Mutating a minibinder against 6-carboxy-5,6,7,8-tetrahydropterin synthase

A glycine flanked by two histidines sits in a strand of the binding site on this target, 6-carboxy-5,6,7,8-tetrahydropterin synthase from Myxococcota. The binder is a 63-residue miniprotein. All structures and outcomes here are computed rather than measured, with each effect on binding resting on a computational interface score.

Target sequence: MARAVFTVSEEVRFCYGHRLLDYVGRCARIHGHNARVELVLGAETLDRRGFVMDFGDLEEVARRFIDDTLDHRLLLRRDDPVIPSLTAAGEVFVALDENPTAEFLARFIFEALTARAIPLKAVRFWETETSVATYEP

Starting binder: RIKRIEKSDDTYHVELENGSEFDAYFDDDTLWVEEVDGAEYNLSSFSAQFAAEIIFEVLELNR

A model of the two together, with the target as the first chain:
Amino acid sequence: MARAVFTVSEEVRFCYGHRLLDYVGRCARIHGHNARVELVLGAETLDRRGFVMDFGDLEEVARRFIDDTLDHRLLLRRDDPVIPSLTAAGEVFVALDENPTAEFLARFIFEALTARAIPLKAVRFWETETSVATYEP
Amino acid sequence: RIKRIEKSDDTYHVELENGSEFDAYFDDDTLWVEEVDGAEYNLSSFSAQFAAEIIFEVLELNR
């Protein structure tokens, strides 16, 4: 059995547009979501202030990352056939290694924030009010 | 560039400066964007970039 773990959670909201390649259905067309991301942090011990991580610090790092990379962005798989045209037109978009599904984005956010020293246990990505993908390695 | 957005019932009717028209609407919390006549659907660079602009403008209106 693992030892007891203190956990705290923070929520970040943003919006994005995307489409899925190799898909039959409406998701193959560009469409938009208001996303909600729950960041679950964990630690076996608390710091001297009694924190897993200061919520202010967590929010600052997470919000900055989201604002700089995902918020108000068109998210496309790197081989999307529209990319050459967008690039030639000087349009802004984010190219990702896989279809930008809720599952992939949960992992993408987990890895990016972990690289920024956030002690993440899980990321839960809400693509709609009821549809959630969880990445917990 | 968006010239005009008008909401009627559950649909946003969007006109671009170039005269192109789109309908944007929510269905199950997802914002869909469709060209009105559908004739120029092809989703070339033109459609893709304007769909994204419409998406972000409409999402902002619904904050």

Each mutant is made from the working design, the best so far, and compared with it. Mutations are always in the binder, and the target's residues are marked as such.

1. Problem: Binder Asp27, in a strand, forms a salt bridge with target Arg26, while Phe56, in the helix, rests against target Tyr16, His72 and Arg73. What do D27E and F56W do together? Solution: The mutant is inferior by the score and is dropped. Glu27 keeps the salt bridge, Trp56 additionally reaches target Gly17 and Leu74, and binder Gln49 gains a hydrogen bond to target Glu91. These added contacts do not explain the loss.

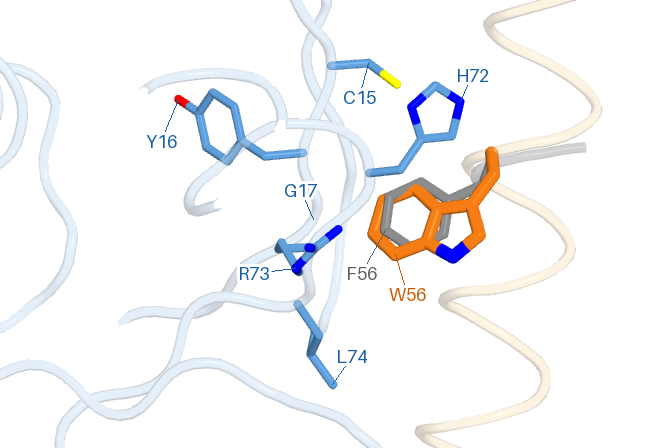
F56W beside target Tyr16, His72 and Arg73, with the old side chain gray, the new one orange and target residues blue. Here and below, any dashes link polar atoms that lie close in one sampled model; a bond that most other predictions lack is treated as absent in the text.

2. Problem: In the binder's helix, Ser45 lies against target Ser85, and Glu60 only grazes target His72. How does S45G with E60D fare? Solution: It is predicted to bind better and becomes the working design. Gly45 makes only faint contact, whereas Asp60 packs against target His72 and hydrogen-bonds to it. The shorter acid may position its carboxylate better, though either mutation could be responsible.

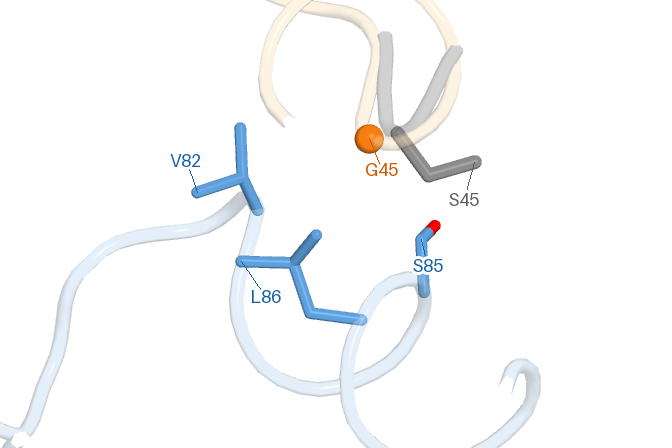
S45G with target Val82, Ser85 and Leu86.

3. Problem: Binder Leu31, in a strand, touches target Gly32 and shares a backbone hydrogen bond with it. Ala48, in the helix, contacts target Val82. What follows from L31Q and A48W? Solution: The mutant underperforms badly in silico, yielding no reliable bound structure. Tryptophan may be too bulky beside the target's helix, or polar glutamine may disturb the paired strands.

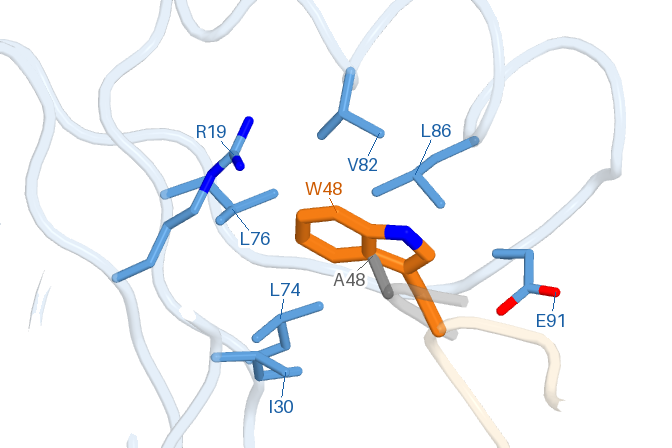
A48W with target Ile30, Leu74, Val82 and Leu86.

4. Problem: Binder Leu31 pairs with target Gly32, and Phe56 covers target Tyr16, His72 and Arg73. What is the effect of L31A plus F56N? Solution: The score is about level, so the working design stays. Ala31 keeps the backbone bond, and Asn56 hydrogen-bonds to the backbone of target His72. Binder Asp28 gains contacts with target Thr128 and Glu129, but the salt bridge to target Arg26 and some packing disappear. Gains and losses may cancel.

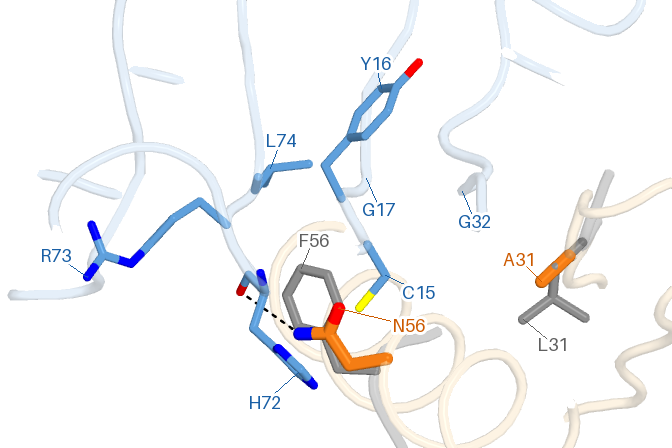
F56N and L31A with target Tyr16, Gly32 and His72.

5. Problem: Asp29, in a binder loop, leans on target Thr128 and Glu129. How does D29S compare? Solution: Predicted binding is essentially unchanged, and the mutation is not kept. Ser29 trades that packing for a hydrogen bond to the backbone of target Glu129, suggesting that either small polar residue can serve.

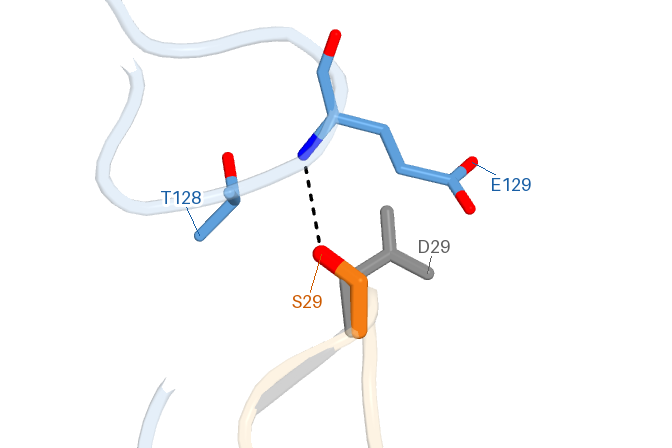
D29S with target Thr128 and Glu129.

6. Problem: Along the binder's helix, Ala51 touches target Ile30, and Phe56 touches target Tyr16, His72 and Arg73. What happens with A51V and F56M? Solution: The modelled interaction holds steady, and neither is adopted. Both new residues keep the same partners, and binder Leu59 adds target His33. Flexible, nonpolar methionine seems able to stand in for the ring.

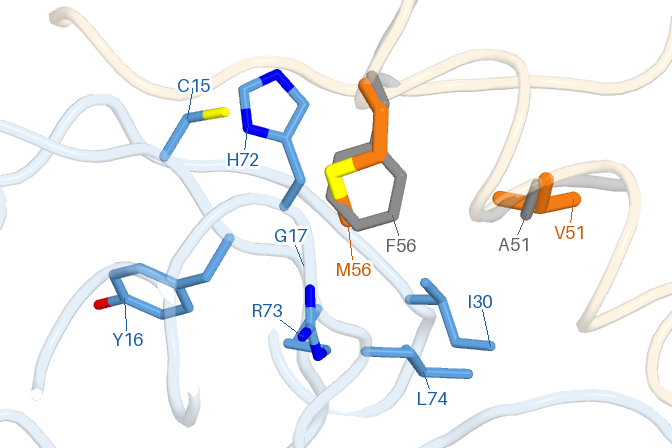
F56M and A51V with target Tyr16, Ile30, His72 and Arg73.

7. Problem: Binder Leu59, in the helix, packs against target Cys15 and Gly32, one turn from Phe56 and its patch around target His72. What comes of F56L with L59G? Solution: The mutant is far inferior by the score, and no trustworthy complex emerges. Since methionine is tolerated at 56, suspicion falls on Gly59, which removes a nonpolar side chain and may loosen the helix, but it is not tested alone.

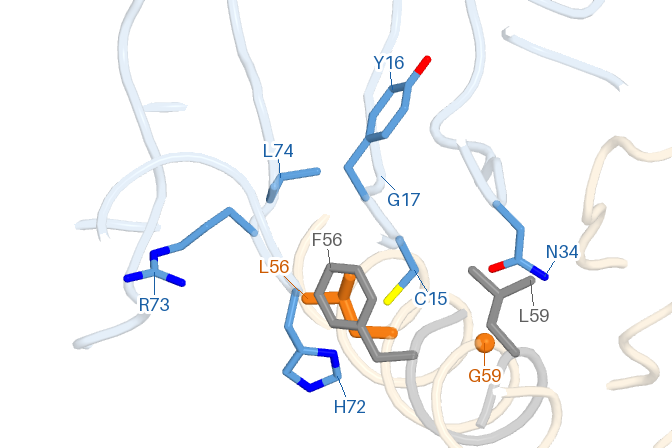
F56L and L59G with target Cys15, Tyr16, Asn34 and His72.

8. Problem: Binder Ile55 spans target Ile30, His31 and Gly32, while its helix neighbor Phe56 meets target Tyr16, His72 and Arg73. How do I55G and F56I perform? Solution: They are predicted to bind much worse, with no dependable placement on the target. Glycine probably leaves a gap over the target's strand, and branched isoleucine may fit poorly at 56.

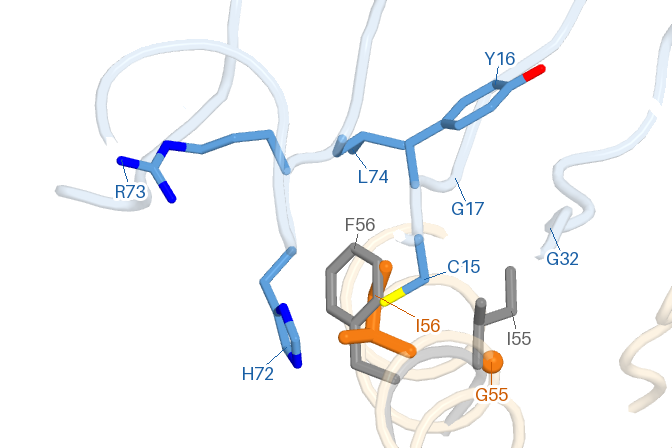
F56I and I55G with target Tyr16, Gly32 and His72.

9. Problem: Binder Ala48 sits in the helix against target Val82. What does A48P do? Solution: The modelled interaction gets weaker, so alanine stays. Pro48 touches more of the target, adding Ile30 and Leu86. However, proline lacks the amide hydrogen used in helical hydrogen bonds and restricts the backbone, which may outweigh the extra packing.

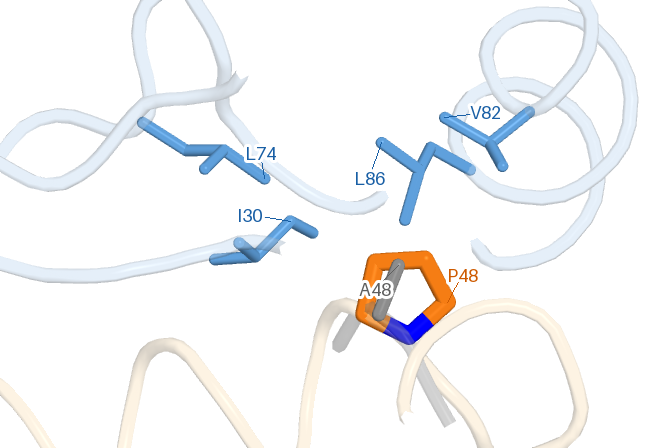
A48P with target Ile30, Val82 and Leu86.

10. Problem: Binder Asp28, in a loop, brushes target Thr128, and Ala48 contacts target Val82. Where do D28E and A48Q leave the design? Solution: The mutant performs on a par in silico and is set aside. Glu28 remains peripheral, while Gln48 touches target Ile30 as well as Val82. Position 48 apparently has room for a flexible, helix-friendly side chain.

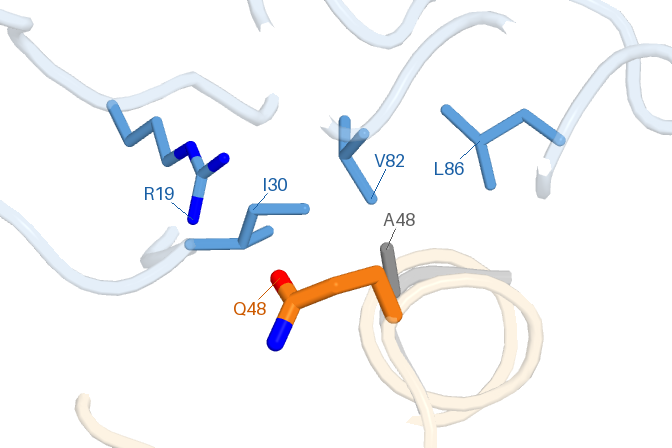
A48Q with target Ile30, Val82 and Leu86.

11. Problem: Tyr41, in a binder loop, lies across target Arg29 and Ile30. What is the result of Y41M? Solution: The score hardly moves, and tyrosine is retained. Met41 only skims target Arg29, so the ring's packing seems to contribute little at this stage.

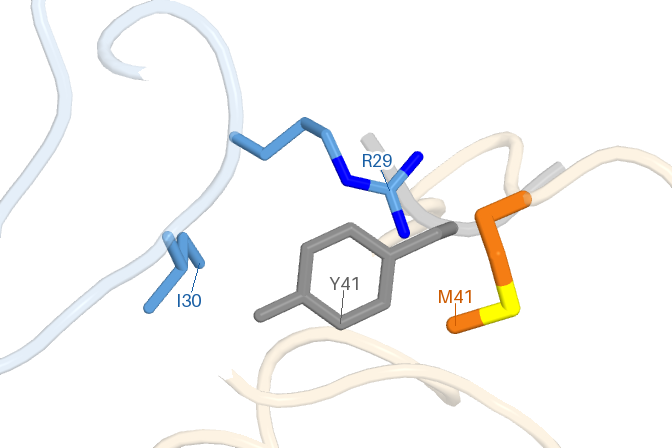
Y41M with target Arg29 and Ile30.

12. Problem: Binder Gly45 lightly touches target Val82, Ser85 and Leu86, and Phe56 rests on target Tyr16, His72 and Arg73. What do G45V and F56P bring? Solution: The modelled interaction gets far weaker, and the binder's position becomes uncertain. Proline probably kinks the helix as it removes the ring, and valine may crowd the target's helix.

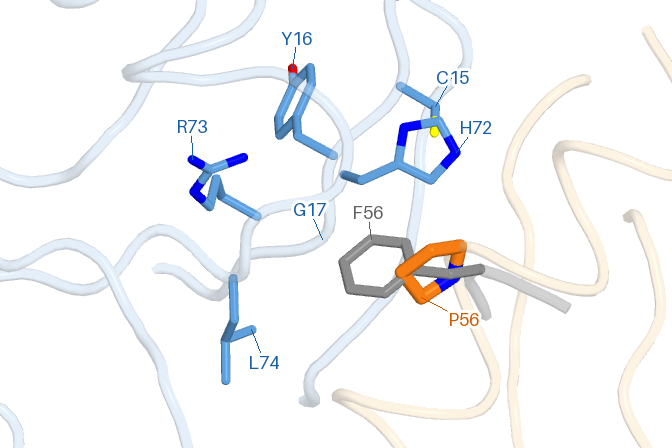
F56P with target Tyr16, His72 and Arg73.

13. Problem: Gln49, in the binder's helix, packs against target Glu91 and hydrogen-bonds to it. How does Q49G fare? Solution: It outperforms the working design in silico and replaces it. Gly49 scarcely touches target Leu86 and Glu91, but binder Arg1 now forms a salt bridge with that glutamate. Binder Phe46 also meets target Ala89, while Ala51 eases away from target Ile30. Removing the side chain plausibly opens the way for the charged partner.

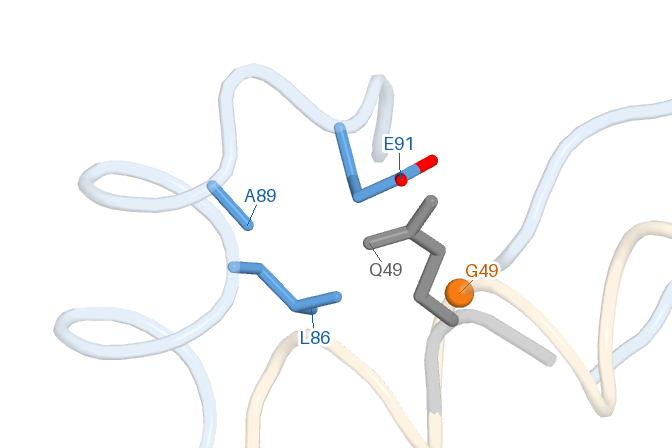
Q49G with target Leu86, Ala89 and Glu91.

14. Problem: Binder Asp23, in a strand, has no lasting target contact, whereas Phe56 lies against target Tyr16, His72 and Arg73. What follows from D23L with F56N? Solution: The mutant is predicted to bind about equally well and is not kept. Leu23 stays off the interface, Asn56 again bonds to the backbone of target His72, and binder Ile55 reaches target Gly17. These contacts may offset the missing ring.

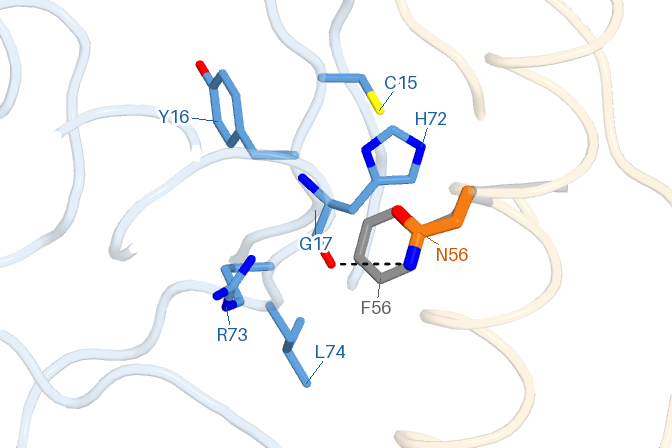
F56N with target Tyr16, Gly17 and His72.

15. Problem: Ser44, in the loop before the binder's helix, grazes target Val82 and Ser85, and Phe56 occupies the patch by target His72. What about S44N with F56N? Solution: This pair is markedly inferior by the score. Asn44 makes the same light contacts as serine, and Asn56 behaves as in mutants 4 and 14. Nothing in the contacts accounts for so large a drop.

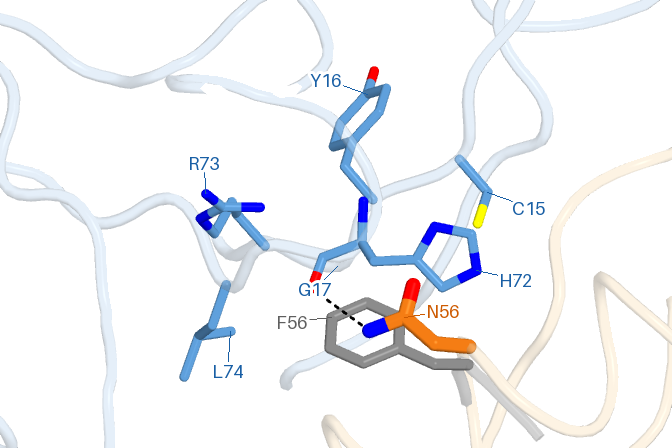
F56N with target Tyr16, His72 and Arg73.

16. Problem: Binder Leu31 packs on target Gly32 and bonds to its backbone, while Phe46, in the helix, contacts target Ala89. What do L31A and F46E do? Solution: The modelled interaction gets stronger, and both join the working design. Ala31 keeps the backbone bond, and Glu46 barely reaches the target. Binder Asp28 packs on target Thr128 and bonds to the Glu129 backbone, and binder Asp29 pairs backbones with target Asn34. The salt bridge to target Arg26 and a contact with target His31 are lost. Mutant 4 shifts similarly, so alanine may let the strand settle differently, but the gain cannot be assigned to one mutation.

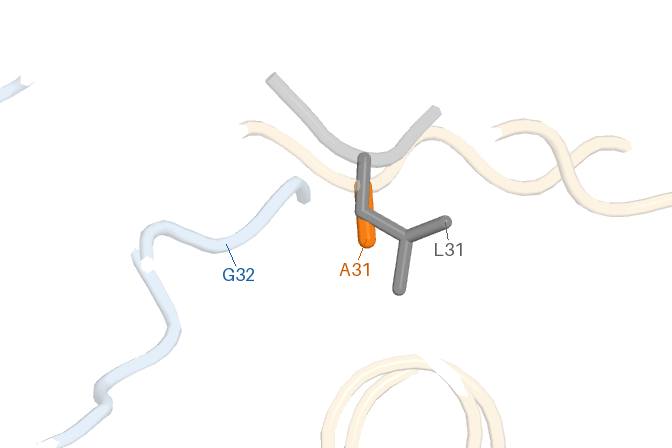
L31A with target Gly32.

17. Problem: Binder Ser44 skims target Val82 and Ser85, and Ala51 now only brushes target Ile30. How does S44N with A51L compare? Solution: The score shows no real difference, and the working design stands. Asn44 stays marginal, and Leu51 finds no steady partner. Binder Leu43 gains target Val82, while Tyr41 loses a bond to the target Ile30 backbone and Ala52 leaves target Leu74. Asn44 is tolerated here, so the drop in mutant 15 may depend on its combination or background.

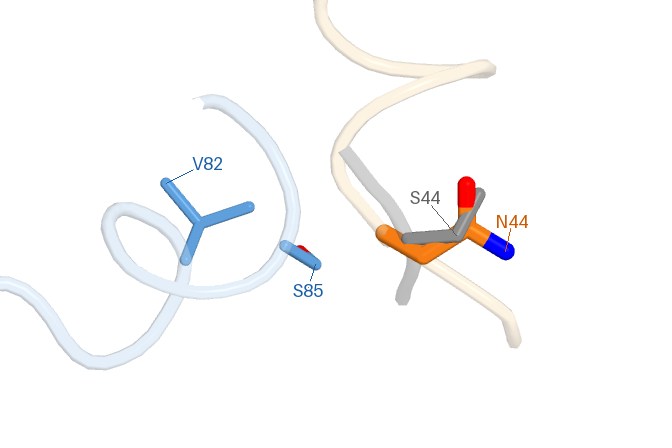
S44N with target Val82 and Ser85.

18. Problem: Binder Asn18, in a loop, and Val36, in a strand, make no steady contact with the target. What is the effect of N18D and V36A? Solution: Predicted binding stays much the same, and neither is carried forward. Both new residues also remain clear of the interface, which likely explains the indifference.

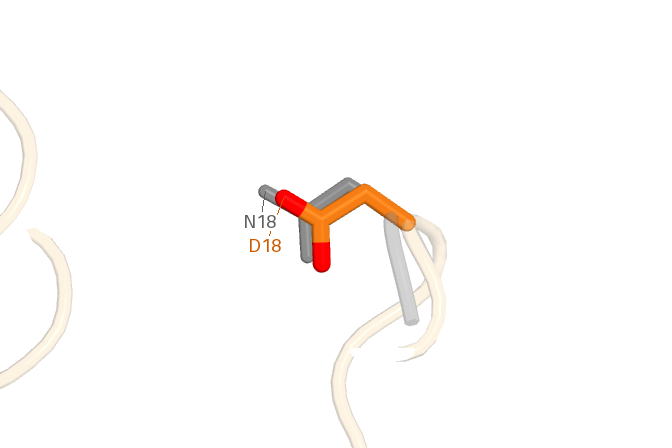
N18D, with no target residue near enough to be drawn.

19. Problem: Binder Gly49 lightly touches target Leu86 and Glu91. Leu59 packs against target Cys15, Gly32, His33 and Asn34, with a backbone hydrogen bond to Asn34. What comes of G49F and L59N? Solution: The mutant underperforms by a wide margin in silico and is dropped. Asn59 keeps the hydrogen bond but loses target Gly32 and His33. Phe49 presses on target Glu91, and binder Ala48 loses target Leu86, despite small packing gains elsewhere. Polarity at 59, bulk at 49 or both may be responsible.

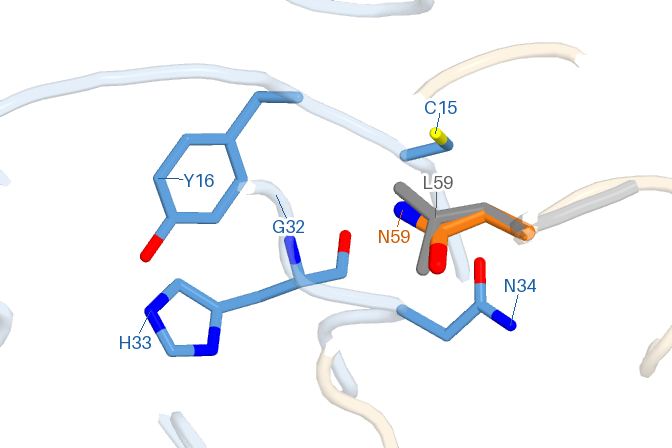
L59N with target Cys15, Gly32, His33 and Asn34.

The best design is mutant 16, which carries L31A, S45G, F46E, Q49G and E60D. It is predicted to bind far better than the starting binder, and its interface is modelled with confidence.

Final binder: RIKRIEKSDDTYHVELENGSEFDAYFDDDTAWVEEVDGAEYNLSGESAGFAAEIIFEVLDLNR

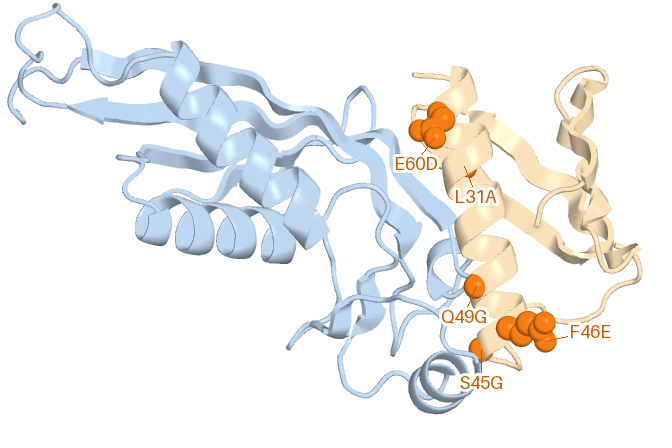
The final complex, with the target pale blue, the binder pale orange and side chains that differ from the start as orange spheres.

The predictions favor a binder that pairs backbones with target Gly32 and Asn34, through positions 31 and 29, and lays a helix alongside. Alanine suffices at 31. Nonpolar Ile55 and Leu59 cover the target from Ile30 to Asn34, and every mutant replacing either fares far worse, though always with a second mutation. Phenylalanine suits position 56, beside target Tyr16, His72 and Arg73; methionine is tolerated, and asparagine only in some combinations.

Toward the target's Val82 to Glu91 stretch, the models favor small residues: Gly45, Ala48 and Gly49. Gly49 has the clearest support, apparently letting binder Arg1 reach target Glu91. Asp60 supplies a hydrogen bond to target His72, while the salt bridge to target Arg26 appears dispensable. The predictions argue against proline in the helix and, less directly, against large aromatics at 48 or 49 and the loss of nonpolar packing at 55 or 59. Extra contacts alone are no guarantee of stronger predicted binding.